Target, a HEPN domain-containing protein from a Thermoprotei archaeon: MRRAFSPRDFLDLATQISKAVATREELYVTNIEEAWIRTGISRAYYAAFLYVRRLLGLSRYKKADVHQRVIKRLKVEGGGYKYIGHRLSMLRSMRNKADYDLPPAYVSTLRDLERAVKLSTEIMNRARRLRWPPRSTGAL

Starting minibinder: NKKEEILEMLEERYDFLEKEYSKLSKKMDKSGSDDYSPEDDKALIKYVEEMHILWEIKMEVMENA

In silico complex, binder last:
Amino acid sequence: MRRAFSPRDFLDLATQISKAVATREELYVTNIEEAWIRTGISRAYYAAFLYVRRLLGLSRYKKADVHQRVIKRLKVEGGGYKYIGHRLSMLRSMRNKADYDLPPAYVSTLRDLERAVKLSTEIMNRARRLRWPPRSTGAL
Amino acid sequence: NKKEEILEMLEERYDFLEKEYSKLSKKMDKSGSDDYSPEDDKALIKYVEEMHILWEIKMEVMENA
């Protein structure tokens, strides 16, 4: 039997892309290196987003604002959840640039991909140390 | 050129903040608790907010000729 897909598989892919670009391995065709970098940034975001969305119980939320809802939910909870919300918000901004913006206004770099992988890793690692779903602290 | 100089300054500031953030994060991890102190939590939040702002400024600079 094949193992089911998990959000960590996207982070693993982004990490493999980062290593391949850094070592100048023959991934595919080097003249599309930025496309690989952009893909890695996008997958790093989705790894963290899908992981946290599931922990929040929002996997079946069907509205277009789900990205914003996940981030807002985390920031409202405070503490470690708020930290994750801020990191995810930055990673989302990086993904938006990588997915939609073109030269010359925007160019993705290996450094950007390395940052995206680091952010995604930190989000998932910190999420494992919290309780899910978040509990109200009673503070308003 | 001036654009490239500005971008390098933003990257240097980001790298500085990332190093300070990493030091604090590792110190907190070694304290042996999953709970965050309010002071440390506020400091971590400030670092990540500033890094996000620097990213947004960098994007604005890249977008303008």

All structures and outcomes here are predicted by a model rather than measured, and real binding may differ.

The first step makes three edits to the binder, Y14H, D15I and H52A, and scores far below the starting design. Before the edits, Tyr14 on the binder's first helix rests against target Met90 and Arg115, while Asp15 forms salt bridges with target Arg111 and Arg115. His52, on the second helix, lies against target Ser89 and Met90. The variant cannot be placed reliably on the target. Stripping these contacts together probably costs too much, though no single edit can be blamed.

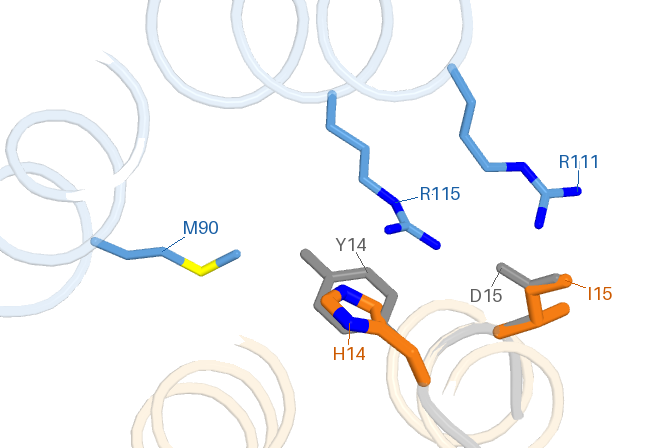
Y14H and D15I near target Met90, Arg111 and Arg115, with the variant laid onto the earlier pose, old side chains in gray, new ones in orange and target residues in blue. Only one of the repeated predictions is pictured each time, with dashes for its possible hydrogen bonds; the text counts only contacts that most of the models share.

Again from the starting design, the next step combines E11P, W55F and E56D. The predicted effect is negative. Binder Glu11 loses its salt bridges to target Arg111 and Arg115, and binder positions 55 and 56 lose their hydrogen bonds to target Ser93. The binder adopts another pose, with Phe55 against the target's tail at Pro133 and Thr137 to Leu140. Proline may disturb the first helix, but its effect is not isolated.

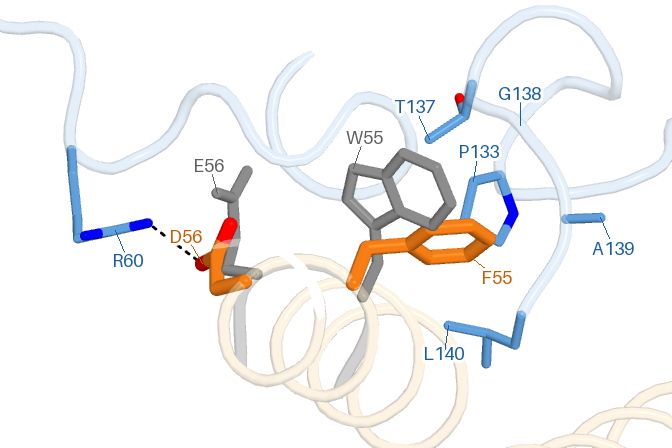
W55F and E56D, with the old binder laid onto the new pose, near target Arg60, Pro133 and Thr137 to Leu140.

Y21H, in the first helix, scores above the starting design and becomes the best design so far. Tyr21 lies against target Tyr83 and Glu122 and hydrogen bonds to both. His21 keeps the Tyr83 contacts and trades Glu122 for a hydrogen bond to target Arg87. Elsewhere, binder Tyr36 settles against target Arg126, although binder Glu18 loses its salt bridge to target Lys118. The smaller polar ring seems to fit this spot more comfortably.

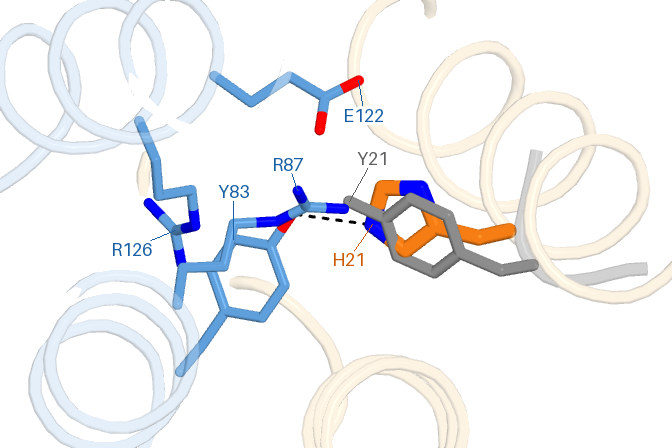
Y21H with target Tyr83, Arg87, Glu122 and Arg126.

With V48H, in the second helix, the predicted effect is strongly negative. Val48 nestles against target Tyr83, His86 and Arg87. His48 still meets the latter two and adds a hydrogen bond to Arg87, but it leaves Tyr83. The site appears to suit a compact nonpolar side chain, and one new hydrogen bond may not repay the cost of fitting in a larger polar ring.

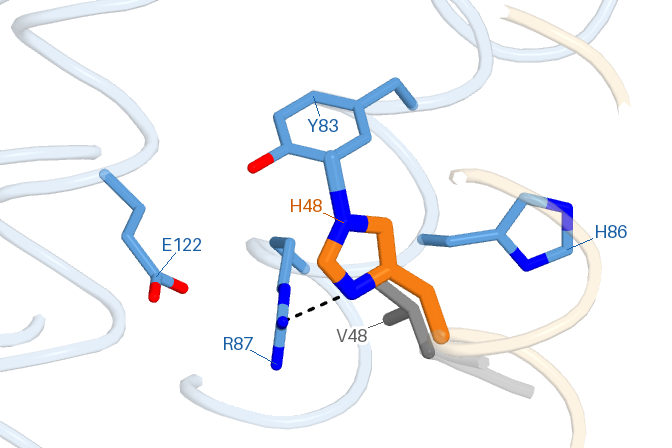
V48H with target Tyr83, His86, Arg87 and Glu122.

H52M scores below the best design so far. Like His52, Met52 contacts target Met90, but its other partner changes from Ser89 to His86. One helical turn away, binder Glu56 loses its hydrogen bond to target Ser93. A polar ring may match this serine-lined surface better than a flexible nonpolar chain does.

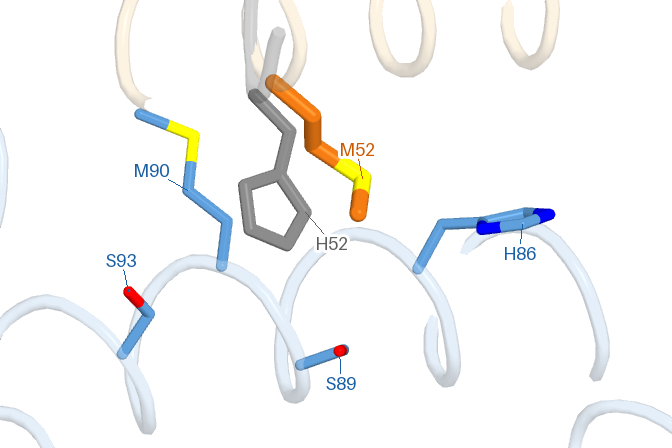
H52M with target His86, Ser89, Met90 and Ser93.

D34G, W55F and E63A come together, and their predicted effect is positive, so all three are carried forward. Phe55 stays against target Met90, Met94 and Lys97, giving up the tryptophan's hydrogen bond to Ser93 and its reach to Tyr106 and Asp112. Binder His52 now hydrogen bonds to that serine. Ala63 sacrifices a salt bridge to target Lys97 but removes a negative charge near target Asp101. In the binder's loop, position 34 only grazes target Arg129 before and after. Less repulsion or a more flexible loop could help, but the contributions cannot be separated.

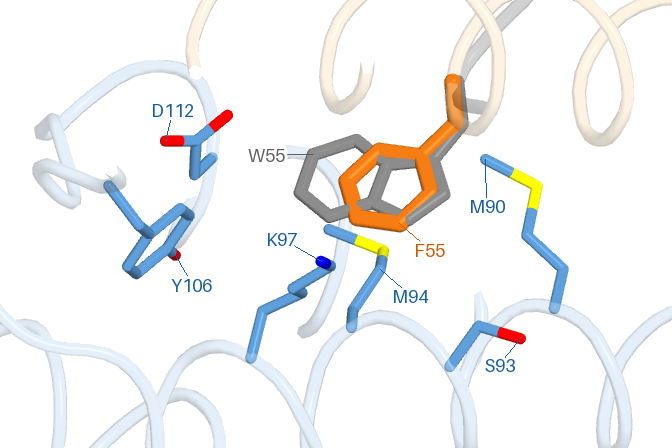
W55F with target Met90, Ser93, Met94, Lys97, Tyr106 and Asp112.

The step to D41Q has a negative predicted effect. Asp41, early in the second helix, sits against target Gly79, hydrogen bonds to the backbone of Gly80 and forms a salt bridge with Arg126. Gln41 keeps only the Gly79 contact. Salt bridges appear elsewhere, including one from binder Asp29 to the same arginine, yet they apparently do not replace a short acidic side chain here.

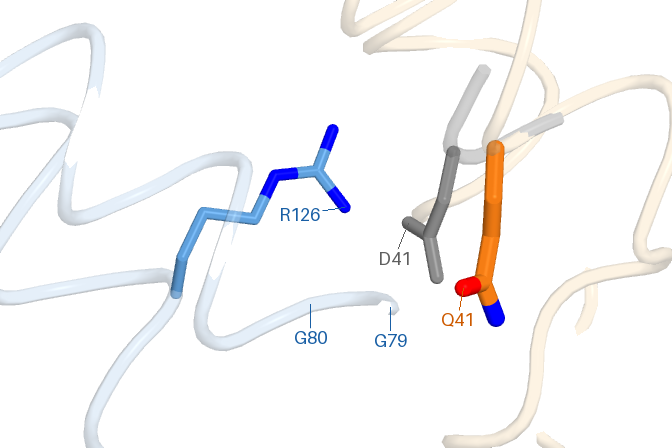
D41Q with target Gly79, Gly80 and Arg126.

A variant with S25A, H52M and M59N scores far below the best design so far. The backbone of Ala25 gains a hydrogen bond to target Arg126. However, Met52 holds only target Met90, losing Ser89 and Ser93, and Asn59 holds target Tyr106 without Lys97. The thinner contact along the second helix is a plausible cause and agrees with the result for H52M alone.

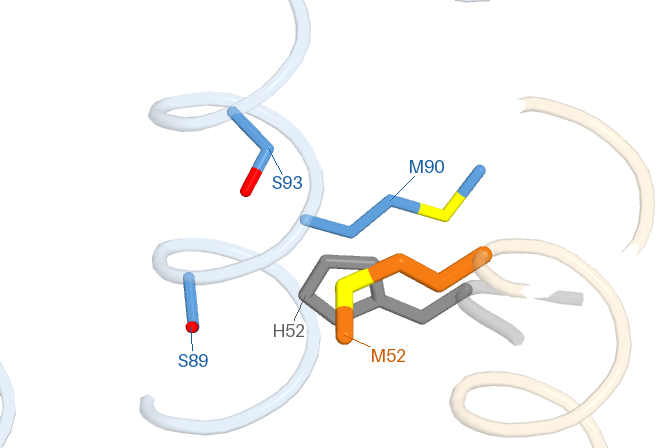
H52M with target Ser89, Met90 and Ser93.

A variant with E18D, K26N and F55W scores above the best design so far and replaces it. The restored Trp55 regains its hydrogen bond to target Ser93 and its contact with Asp112. Asp18 forms a salt bridge to target Lys118, as Glu18 does in the preceding design, though it lies near the like charge of target Glu122. Binder position 26 has no lasting target contact either way. Tryptophan may contribute, but each direction of the swap at 55 has now appeared in an improved design, always alongside other edits.

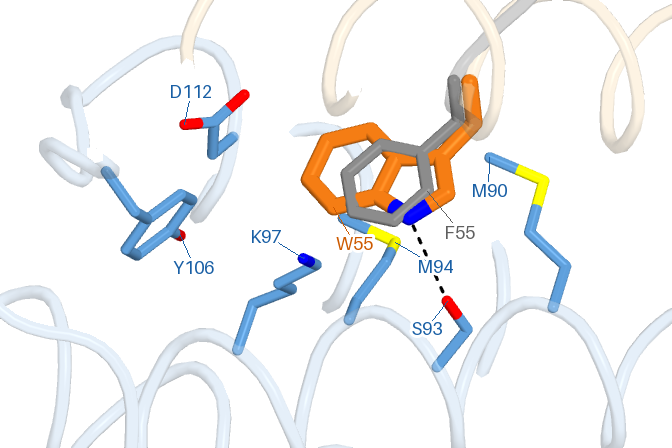
F55W with target Met90, Ser93, Met94, Lys97, Tyr106 and Asp112.

For S33Q, in the binder's loop, the predicted effect is neutral, and the edit is not kept. Ser33 has no stable partner on the target, and the longer Gln33 merely brushes target Arg129. The position seems too peripheral for this change to matter.

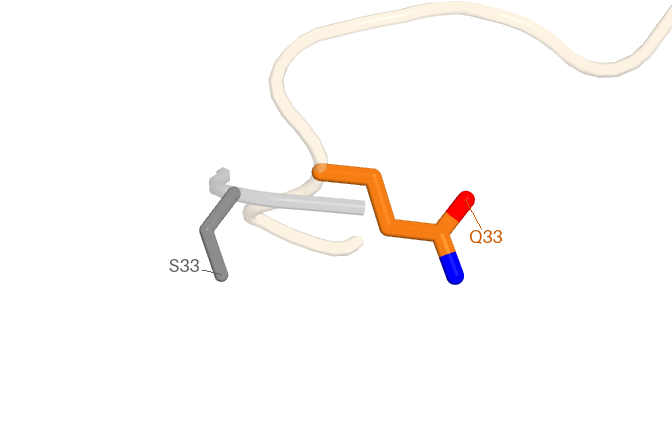
S33Q, with no target residue near enough to be drawn.

I45D has a strongly negative predicted effect. Ile45, on the second helix, presses against target Lys82 and Tyr83. Asp45 instead makes a salt bridge to Lys82 and a hydrogen bond to target His86, while binder Glu49 loses its own bond to that histidine. The new polar contacts probably fail to compensate for the lost nonpolar cover on Tyr83 and the cost of pulling a carboxylate away from water.

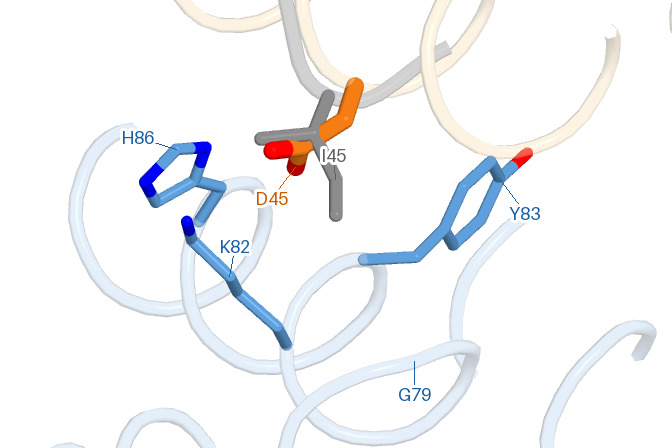
I45D with target Gly79, Lys82, Tyr83 and His86.

Made on its own, M59N scores below the best design so far. Both side chains contact target Lys97 and Tyr106, so the direct partners do not explain the drop. Nearby, binder Trp55 loses its hydrogen bond to target Ser93, and binder His52 leaves target Ser89. The longer, nonpolar methionine may seat this stretch of helix better.

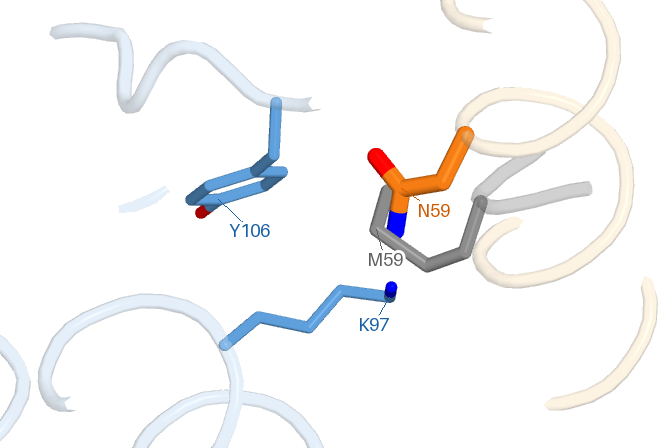
M59N with target Lys97 and Tyr106.

Next is H21F, which scores far below the best design so far. Phe21 lies against target Tyr83 and Glu122, much like the original tyrosine, but cannot hydrogen bond to Tyr83 as both histidine and tyrosine do. Binder Tyr36 and Asp41 also lose hold of target Arg126. Taken together, the three residues suggest that this position benefits from a ring that is both small and able to hydrogen bond.

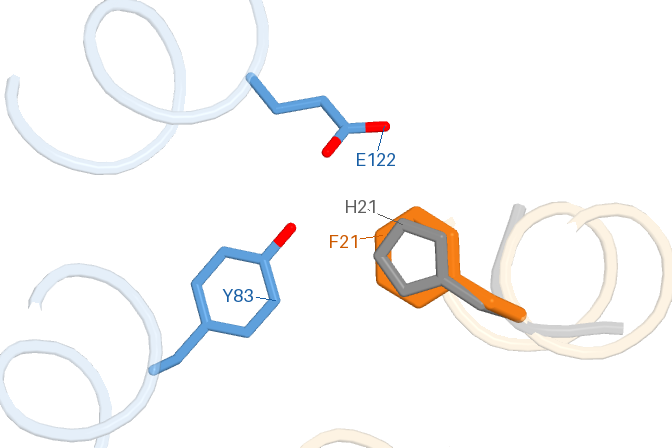
H21F with target Tyr83 and Glu122.

M51Q scores about level with the best design so far, so Met51 stays. The methionine, on the second helix, only skims target Arg87 and Met90, whereas Gln51 hydrogen bonds to Arg87. Meanwhile binder Ser22 loses its hydrogen bond to target Lys118, and the gain and loss may roughly cancel.

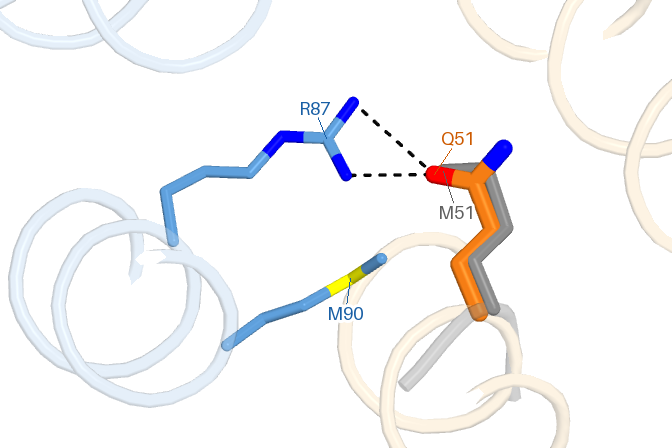
M51Q with target Arg87 and Met90.

The predicted effect of L44F is negative. Leu44, on the second helix, rests on target Tyr83, and Phe44 extends that contact to Arg87. At the same time, binder His21 loses its hydrogen bond to Tyr83, and binder Asp41 parts from target Gly79 and Arg126. The bulkier ring seems to gain its contact at its neighbors' expense.

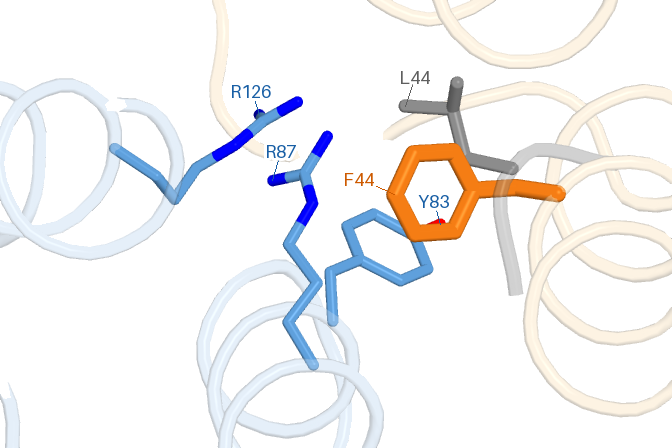
L44F with target Tyr83, Arg87 and Arg126.

Combining S22I, Y36Q and D41E gives a design that scores below the best so far. Ile22 still touches target Lys118 but without serine's hydrogen bond. Gln36 drops the tyrosine's contact with target Arg126, and Glu41 loses the salt bridge to that arginine, only grazing target Gly79 and Gly80. As with D41Q, side-chain length may matter at 41, though the other two edits could also account for the decline.

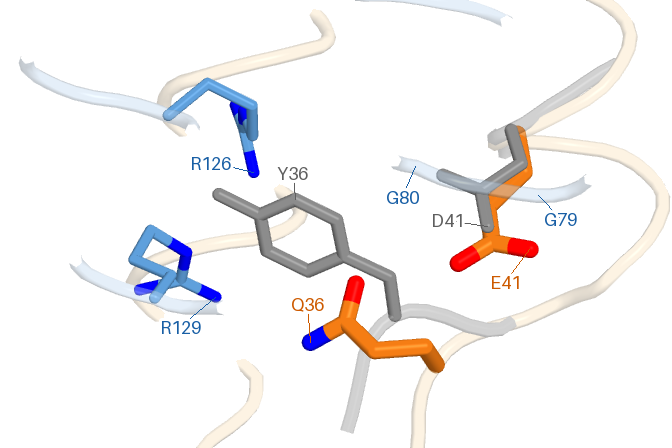
D41E and Y36Q with target Gly79, Gly80, Arg126 and Arg129.

For Y14R, D41H and A63L together, the predicted effect is strongly negative. The model finds no dependable placement, so new contacts cannot be read. Arg14 would put a positive charge where Tyr14 meets target Met90 and Arg115, and His41 removes the acid that pairs with target Arg126. Ala63 has only a glancing contact with target Ala105 to lose. Both variants that replace Tyr14 lack a reliable pose, which hints at its importance without isolating it.

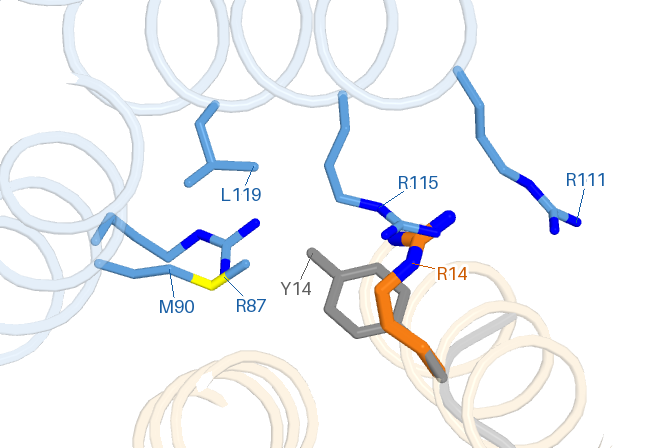
Y14R, with the variant laid onto the earlier pose, near target Arg87, Met90, Arg111, Arg115 and Leu119.

The step with Y36Q, H52M and M59N scores far below the best design so far. Position 36 moves from target Arg126 to Gly80, where glutamine hydrogen bonds to the backbone. Met52 retains only target Met90, and Asn59 only target Tyr106. Between them, binder Trp55 loses its contacts with target Met90 and Asp112 and its hydrogen bond to Ser93. H52M and M59N are each unfavorable alone, so their costs may accumulate.

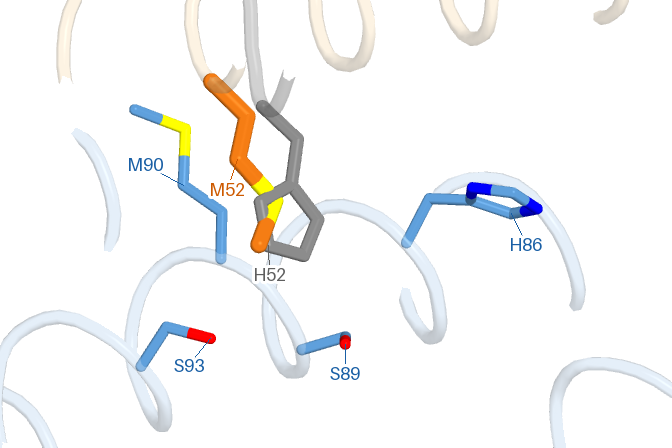
H52M with target His86, Ser89, Met90 and Ser93.

The best design overall carries E18D, Y21H, K26N, D34G and E63A, with position 55 back at tryptophan. It scores far above the starting design, and its interface is predicted with confidence.

Final sequence: NKKEEILEMLEERYDFLDKEHSKLSNKMDKSGSGDYSPEDDKALIKYVEEMHILWEIKMEVMANA

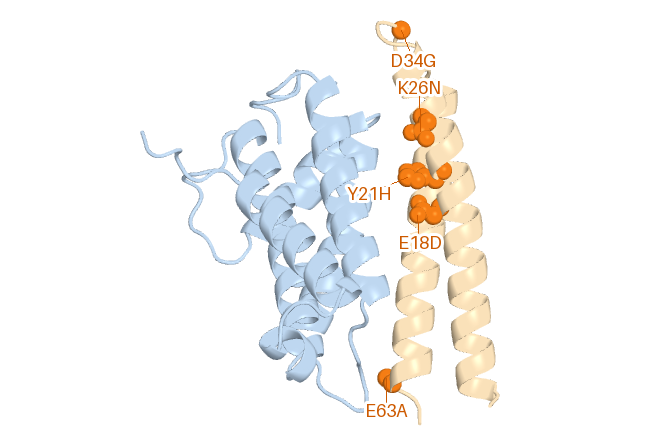
The whole final complex, with the target in pale blue, the binder in pale orange and side chains that differ from the start as orange spheres.

The predictions favor a binder that surrounds target Tyr83 with aliphatic side chains, Leu44, Ile45 and Val48, and a small hydrogen-bonding ring, His21. Y21H is the only edit that improves the design on its own. Further along, they favor binder His52 against target Ser89 and Met90, an aromatic ring at 55 over target Met90, Met94 and Lys97, and the long nonpolar Met59 against target Lys97 and Tyr106. Binder Tyr14 also appears worth keeping, although that evidence comes only from combined edits.

Around this core, the modelled interface matches the target's positive charges with acids. Binder Glu11 and Asp15 face the Arg111 and Arg115 patch, Asp18 pairs with target Lys118, and Asp29 with target Arg129. The short Asp41, together with binder Tyr36, holds target Arg126.

The predictions disfavor a charge at binder position 45, bulkier rings at 44 or 48, phenylalanine at 21, methionine at 52, asparagine at 59 and loss of the aspartate at 41. Glutamine at 33 or 51 makes little difference. At 45 and 48, a new hydrogen bond or salt bridge is not expected to make up for lost nonpolar contact with target Tyr83.